# Shaping a minibinder against a DUF1476 protein

The target was a DUF1476 domain-containing protein from Bradyrhizobium sp., or possibly one domain of it: MRDRAERYADNKARRHGTMTTLDKRENAFEAEFAHQEELKFRARERAVRNLAIWAAGRLGKAGDALDAYARDVVDADITSPAIDATIKRVAEVLAPHGIGEKEIRRMMDRLMSAADLELRSPGQPSS

The starting binder had 64 residues: PSPEEEARAARRLERLLERYRAEGATEEDIQVMIRVYLHQLYQGGPPSEAVDEAERIYRRRRRR

The two are predicted to dock like this:
């Protein structure tokens, strides 16, 4: 992993470097951007999947029905602007079971924290 | 996809995000575009098509 001083030196050379130097700096910035967004995406996707599995359990779903529900929740989250939309969608199906947005948000917060920790651990699966 | 293809797509996406922010896209719009892009990449799709899909989703949502 490149340290901060090395990235700063690369950026400072941008104005006076060769075409190859400019390409290296742009690629490093793009790689850092992609890395940060990739971690956020993976953590959110993992947390949403685990929320859906938990919710499916409360709905009495198992096997293929559980898998289908989890897939549907994750797919809908991809285009949801904020996590609030996903929480409300899950709350709509859990309301008859006495589980509201407040409990679901607490569960989601826990799952996000767990996902962030898991993704920073070496050797953890990336799915 | 090759590292060069991914780098070109990421660069193109960054320029699109910058342009759409200047045109009034909300941070929520930007985050949806990024998630769509990454979702397409993780499914093994070509990076250029992932950028196209992100833009298509944004334009569809903008028509509201």
């Amino acid at each position: 992993m490149r340290d901060r001083a090395e990235r700063y030196a690369d950026n400072k050379a941008r104005r006076h470097g060769t075409m190859t130097t400019l390409d290296k700096r742009e690629n490093a910035f793009e790689a850092e951007f992609a890395h940060q967004e990739e971690l956020k995406f993976r953590a959110r996707e993992r947390a949403v999947r685990n929320l859906a599995i938990w919710a499916a359990g409360r709905l009495g779903k198992a096997g293929d029905a559980l898998d289908a529900y989890a897939r549907d929740v994750v797919d809908a989250d991809i285009t949801s602007p904020a996590i609030d939309a996903t929480i409300k969608r899950v709350a709509e199906v859990l309301a008859p079971h006495g589980i509201g947005e407040k409990e679901i948000r607490r569960m989601m917060d826990r799952l996000m924290s767990a996902a962030d920790l898991e993704l920073r651990s070496p050797g953890q699966p990336s799915s | 996809p090759s590292p060069e293809e991914e780098a070109r797509a990421a660069r193109r996406l960054e320029r699109l995000l910058e342009r759409y922010r200047a045109e009034g896209a909300t941070e929520e719009d930007i985050q949806v575009m990024i998630r769509v892009y990454l979702h397409q990449l993780y499914q093994g799709g070509p990076p250029s098509e992932a950028v196209d899909e992100a833009e298509r989703i944004y334009r569809r949502r903008r028509r509201r």

The binder's first helix lay against target Glu26, Phe29, Glu30 and Phe33. Its second ran past target Glu37, Phe41 and Arg44 and reached the stretch from Ile78 to Pro81, where a helix gives way to a loop. All structures and binding changes here came from computational prediction, and none was measured. Each design was compared with the working design, the best one up to that point.

## The first helix

Consider Glu14Val, which replaced a glutamate lying against target Phe29 and Phe33. It was predicted to leave binding about the same and was not kept. Valine touched only Phe33, while binder Arg11 traded its salt bridge to target Glu26 for a hydrogen bond to Asn27. A nonpolar group suits an aromatic surface, but valine may have been too short to gain from it.

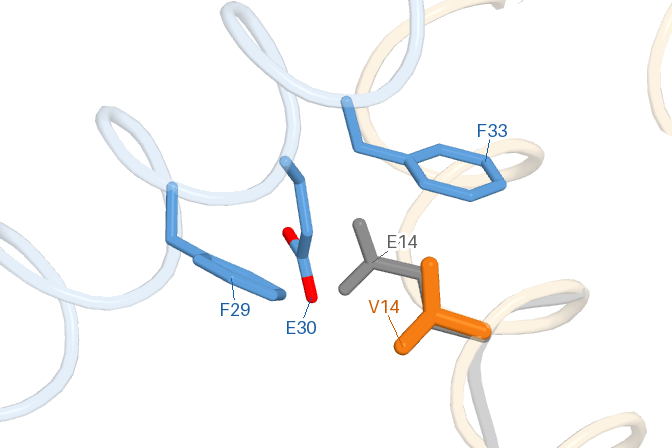
Glu14Val near target Phe29, Glu30 and Phe33, with the old side chain gray, the new one orange and target residues blue. Here and below, any dashes link polar atoms that lie close in one sampled model; the discussion ignores those that don't recur across predictions.

Ala10Ile+Pro46Asp changed two residues with no steady target contact. With this pair, the binder was predicted to grip better, and it became the working design. Ile10 reached target Phe33, loop residue Asp46 made no lasting contact, and Arg11 lost its bridge to target Glu26. The new hydrophobic contact is a plausible cause, though neither substitution was tested alone.

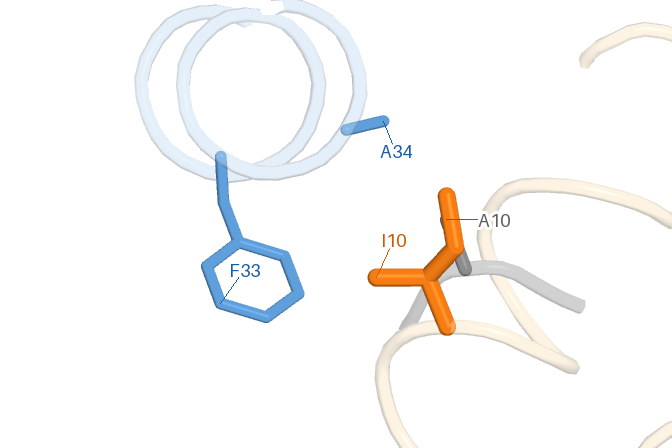
Ala10Ile beside target Phe33 and Ala34.

Arg11Leu removed an arginine that rested on target Glu30 and formed a salt bridge with it. The change seemed to hurt predicted binding. Leucine still touched Glu30 but could not pair with its charge, which probably explains the loss.

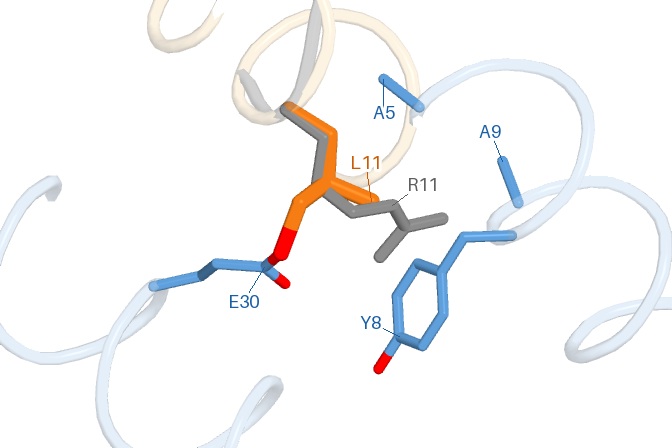
Arg11Leu with target Ala5, Tyr8, Ala9 and Glu30.

## The start of the second helix

Binding was evaluated for Gln31Leu, at a glutamine that only grazed target Glu37 and Lys40. The prediction was far worse, and the binder could no longer be placed reliably. Leucine may be a poor neighbor for those charged groups, but such light contact hardly explains so large a drop.

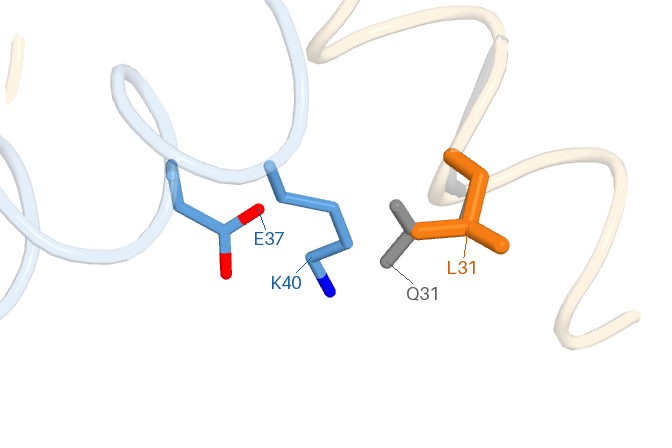
Gln31Leu laid onto the earlier pose, near target Glu37 and Lys40.

Next came Glu28Ile, where the glutamate leaned on target Pro81. This also made predicted binding much worse and left the docking uncertain. Isoleucine branches close to the backbone and may have fitted awkwardly here, though there were no dependable contacts to confirm it.

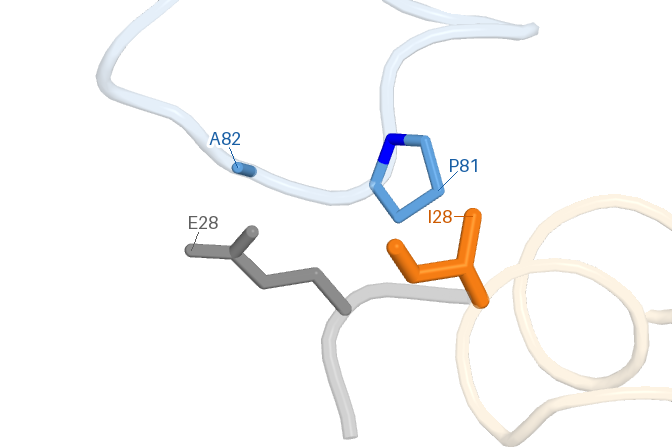
Glu28Ile beside target Pro81 and Ala82.

Ile34Phe enlarged a side chain that sat against target Glu37. With it, the modelled grip was worse, and no trustworthy binding arrangement emerged. The rigid ring may have needed more room than this spot offered.

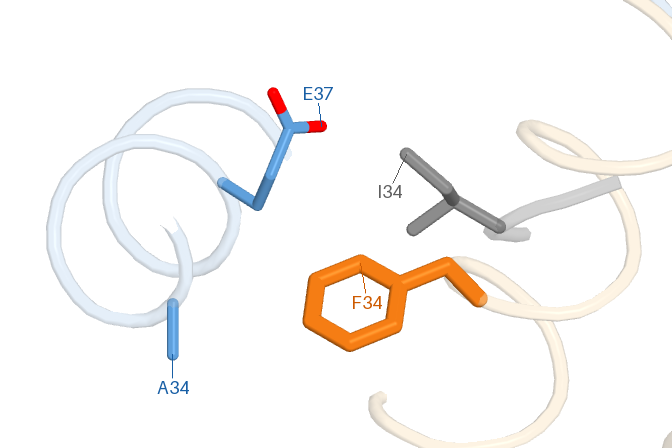
Ile34Phe near target Ala34 and Glu37.

Glu28Leu+Arg35Pro altered the Pro81 contact along with a well-connected arginine. Binder Arg35 lay against target Phe41 and Arg44, despite the latter's like charge, and hydrogen-bonded to the backbone of Ile78 and Ser80. The change seemed to hurt predicted binding badly, leaving the complex unresolved. Proline cannot donate those bonds and tends to break helices, so it is the likelier culprit, although the pair does not isolate it.

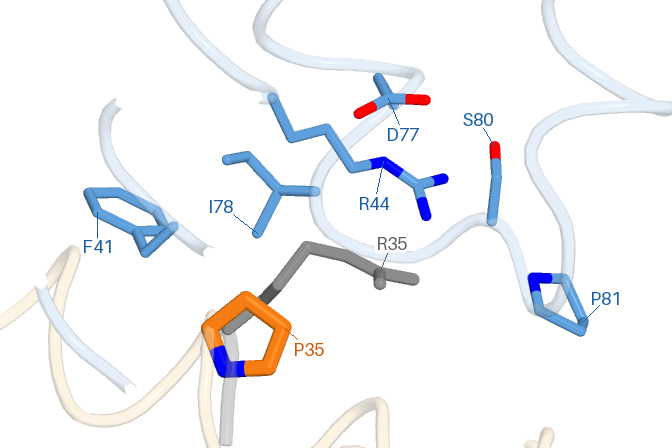
Arg35Pro laid onto the earlier pose, among target Phe41, Arg44, Asp77, Ile78, Ser80 and Pro81.

## The N-terminus and the Phe41 patch

Binding was evaluated for Pro1Ala, at the tip of the chain, where proline had no steady target contact. It neither helped nor hurt the prediction. Alanine stayed clear of the target too, so the interface presumably had little to respond to.

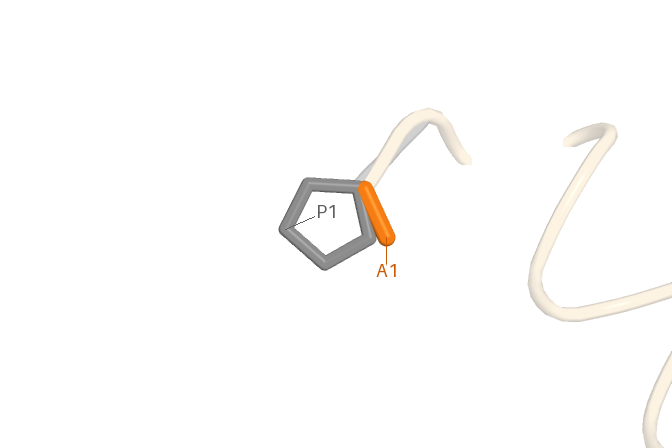
Pro1Ala, with no target residue close enough to be drawn.

Consider Leu38Phe, at a leucine nestled against target Glu37, Glu38 and Phe41. It greatly improved predicted binding and joined the working design. Phenylalanine kept the same partners, and binder Ile10 gained contact with target Ala34. The broader ring probably filled the space beside Phe41 and the glutamates' carbon chains more completely, perhaps helping the first helix settle as well.

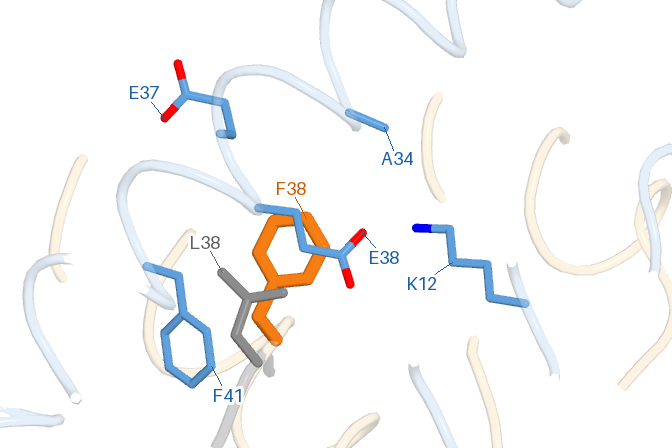
Leu38Phe with target Lys12, Ala34, Glu37, Glu38 and Phe41.

## Around target Pro81

Pro1Gly+Arg61Glu combined the free tip with a third-helix arginine that touched target Pro81. With these substitutions, the binder was expected to grip about the same, and they were set aside. Neither new residue held a target contact. Since even a charge reversal was tolerated, Arg61 appeared to contribute little.

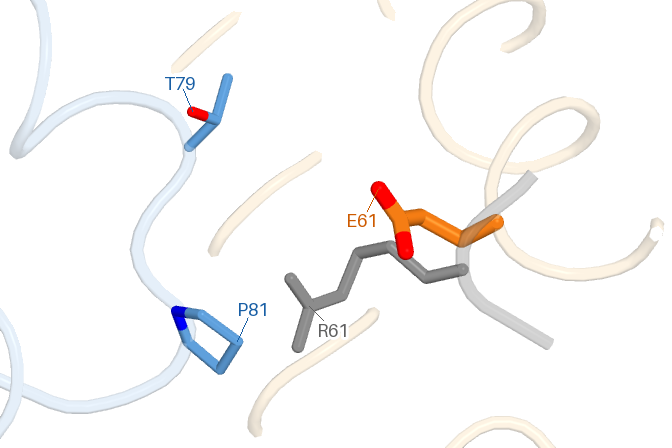
Arg61Glu near target Thr79 and Pro81.

Glu28Leu+Gly44Met revisited the glutamate on target Pro81 and changed a loop glycine with no steady contact. The change seemed to do nothing to predicted binding and was not kept. Leu28 still met Pro81, while Met44 stayed off the target. Position 28 therefore did not need a charge in this setting. That adds suspicion to Arg35Pro in the earlier pair, although the binder had since acquired Phe38.

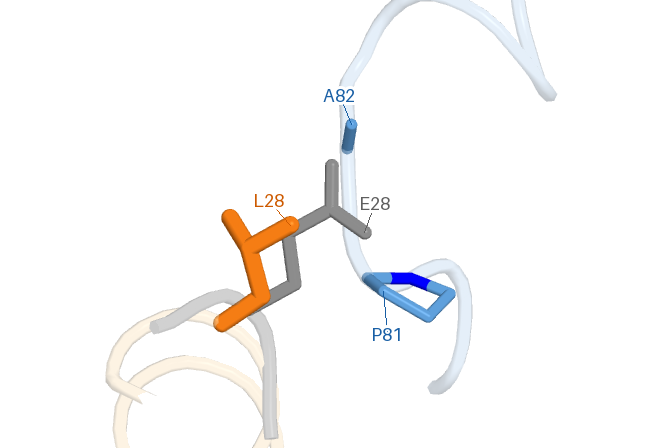
Glu28Leu beside target Pro81 and Ala82.

## The end of the second helix

Binding was evaluated for Pro1Lys+Tyr42Trp. Pro1 had no target partner, whereas binder Tyr42 hydrogen-bonded to target Glu38 and fitted against Glu38, Phe41 and Arg42. The pair hurt predicted binding. Lys1 made no steady contact, and Trp42 retained a hydrogen bond to Glu38 but no longer nestled against it, suggesting a poorer fit for the larger ring.

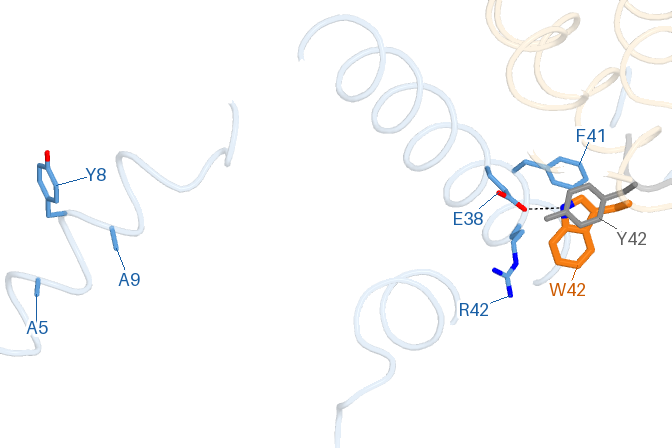
Tyr42Trp with target Ala5, Tyr8, Ala9, Glu38, Phe41 and Arg42.

Tyr42Trp was then tried alone, replacing the same tyrosine contacts. It too worsened predicted binding, so Lys1 was not needed for a loss. Tryptophan still touched target Phe41 and Arg42 but lost Glu38 entirely, while binder Phe38 picked up target Ala34. Both tryptophan designs gave up the close fit against Glu38, making shape a more consistent explanation than the hydrogen bond alone.

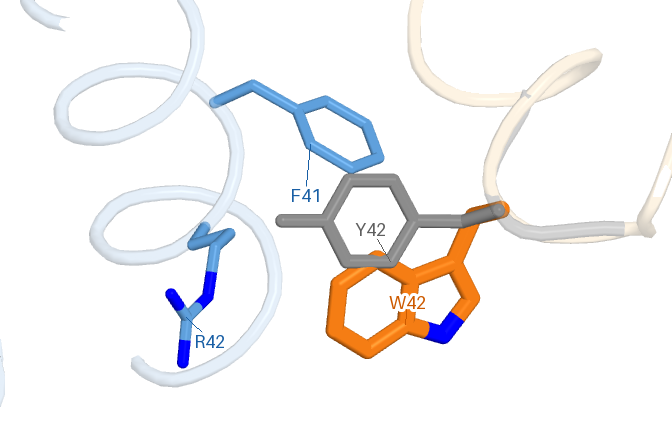
Tyr42Trp beside target Phe41 and Arg42.

Leu41Ala+Gln43Lys changed the residues flanking binder Tyr42, neither of which steadily touched the target. With them, the predicted grip was worse. The replacements made no steady contacts either, so the interface offers no direct explanation. Removing leucine may have loosened the binder's own core, but the two effects cannot be separated.

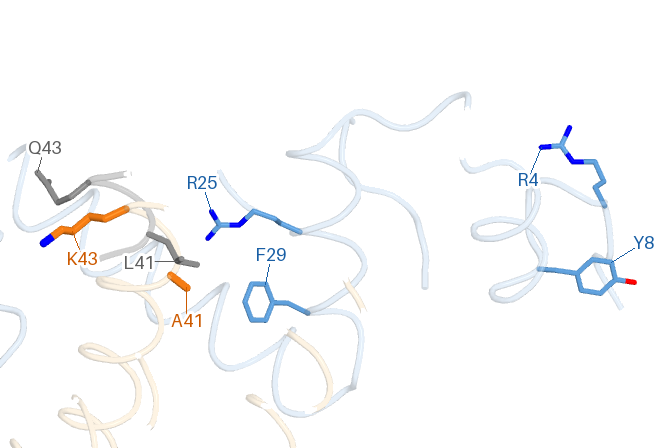
Leu41Ala+Gln43Lys with target Arg4, Tyr8, Arg25 and Phe29.

## The Thr79 and Phe33 surfaces

Val32Tyr put a large ring in place of a valine tucked against target Thr79 and Pro81. The change seemed to hurt greatly in the prediction. Tyrosine touched only Thr79, and one of binder Arg35's backbone hydrogen bonds shifted from target Ile78 to Pro81. The extra bulk probably pushed this part of the interface out of alignment.

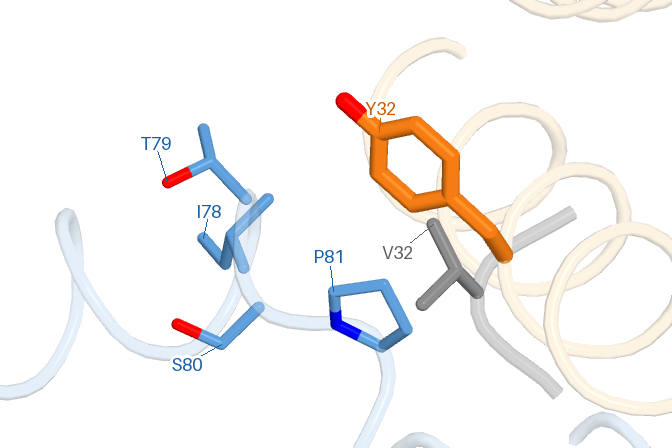
Val32Tyr against target Ile78, Thr79, Ser80 and Pro81.

Binding was evaluated for Glu14Ile, at a glutamate that by now touched only target Phe33. It helped predicted binding and entered the working design. Ile14 reached both Glu30 and Phe33 on the target, binder Ile10 also met Glu30, and Arg11 gained a hydrogen bond to target Asn27. Isoleucine's extra carbon may have supplied the reach valine lacked, though valine was tested before Ile10 and Phe38 were present.

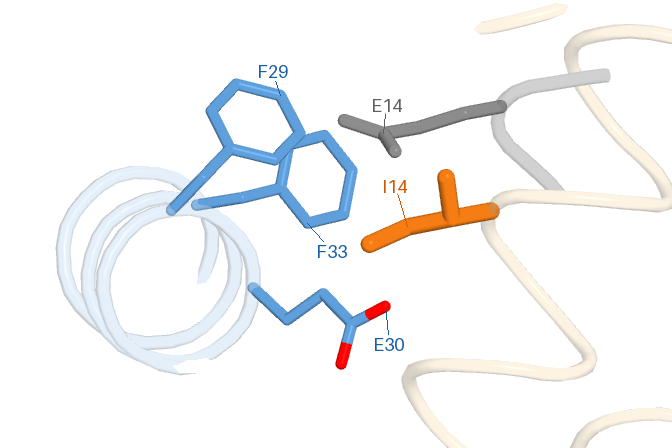
Glu14Ile near target Phe29, Glu30 and Phe33.

## Pro81 and the middle of the second helix

Consider Arg61Lys, which kept the positive charge of the residue touching target Pro81. It left predicted binding about where it was and was not adopted. Lysine made no steady contact, and binder Val32 also slipped off Pro81. This reinforced the impression that Arg61 was peripheral, and suggested that the trouble with Tyr32 went beyond losing Pro81.

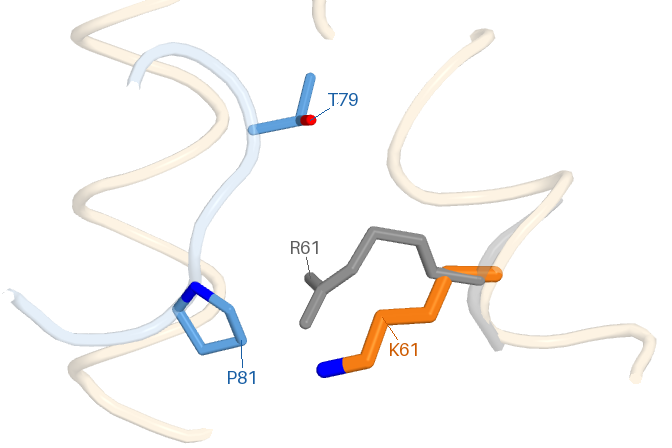
Arg61Lys near target Thr79 and Pro81.

Arg35Asp+Phe38Met replaced two neighbors of target Phe41. Arg35 also met target Arg44 and bonded to the Ile78 and Ser80 backbone, while Phe38 lay against target Glu37 and Glu38. With this pair, the modelled grip was far worse and the binder's position became uncertain. Aspartate might seem a natural partner for Arg44, but it is short and cannot donate arginine's hydrogen bonds, while methionine lacks the flat ring. Either or both could have been responsible.

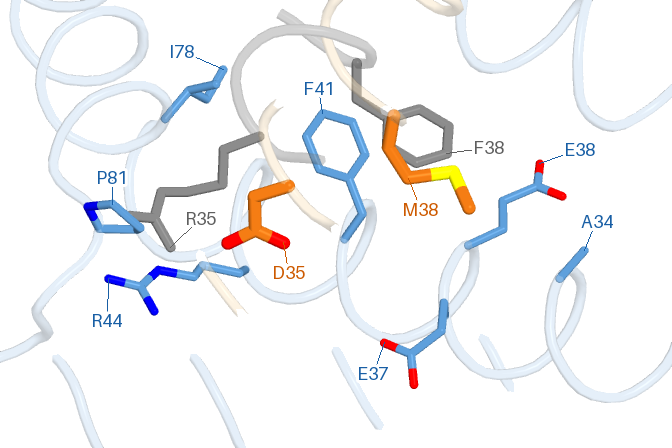
Arg35Asp+Phe38Met among target Ala34, Glu37, Glu38, Phe41, Arg44, Ile78 and Pro81.

Phe38Pro removed the ring that covered target Glu37, Glu38 and Phe41. The change seemed to hurt predicted binding severely, and no reliable complex was found. Proline probably both emptied that space and distorted the helix carrying the neighboring contacts.

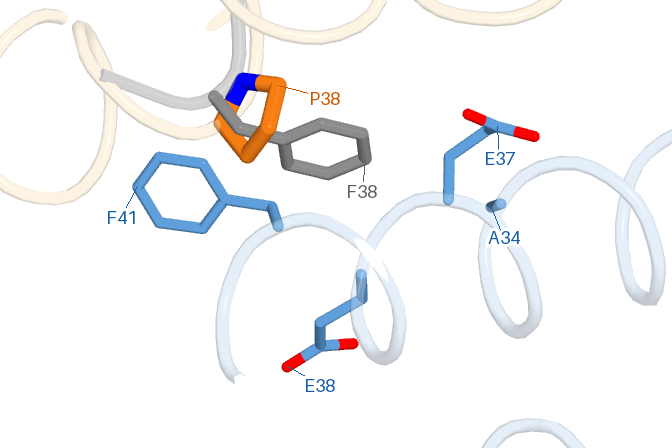
Phe38Pro with target Ala34, Glu37, Glu38 and Phe41.

## What this target wants

The best design overall carried Ala10Ile+Glu14Ile+Leu38Phe+Pro46Asp: PSPEEEARAIRRLIRLLERYRAEGATEEDIQVMIRVYFHQLYQGGDPSEAVDEAERIYRRRRRR

It was predicted to bind far better than the starting binder, with a confidently modelled interface.

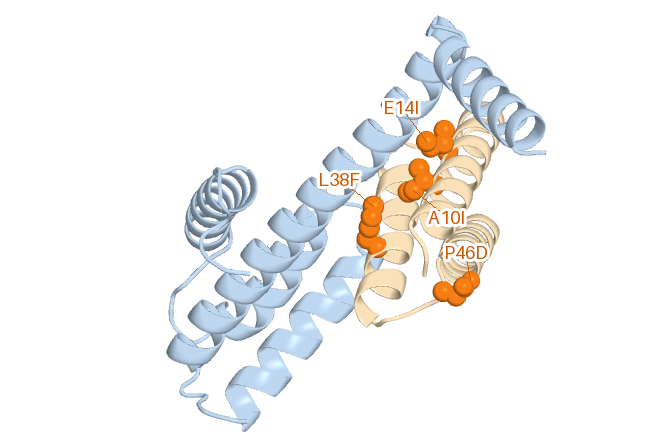
The final complex, with the target pale blue, the binder pale orange and side chains that differ from the start shown as orange spheres.

On the binder's first helix, the predictions favored isoleucines at 10 and 14, covering target Glu30, Phe33 and Ala34, although Ile10 was only tested together with Asp46. They also favored Arg11 over leucine, probably for its salt bridge to target Glu30.

On the second helix, they favored Phe38, the clearest gain, and Tyr42 around target Glu38 and Phe41, with compact aliphatic side chains at Val32 and Ile34. Gln31 was better left polar. Arg35 looked worth keeping for its bonds to the target backbone, though it was never changed alone. His39 touched target Phe41 and Ile78 but went untested.

Binder positions 1 and 61 appeared tolerant, and position 28 accepted leucine in one setting but fared badly with isoleucine in another. The predictions argued against proline within the second helix, aromatic bulk at 32 or 34, tryptophan at 42, and the Leu41Ala+Gln43Lys pair. Added hydrophobic surface was favored only at particular spots, chiefly beside target Phe33 and Phe41, and only when its size and shape appeared to fit.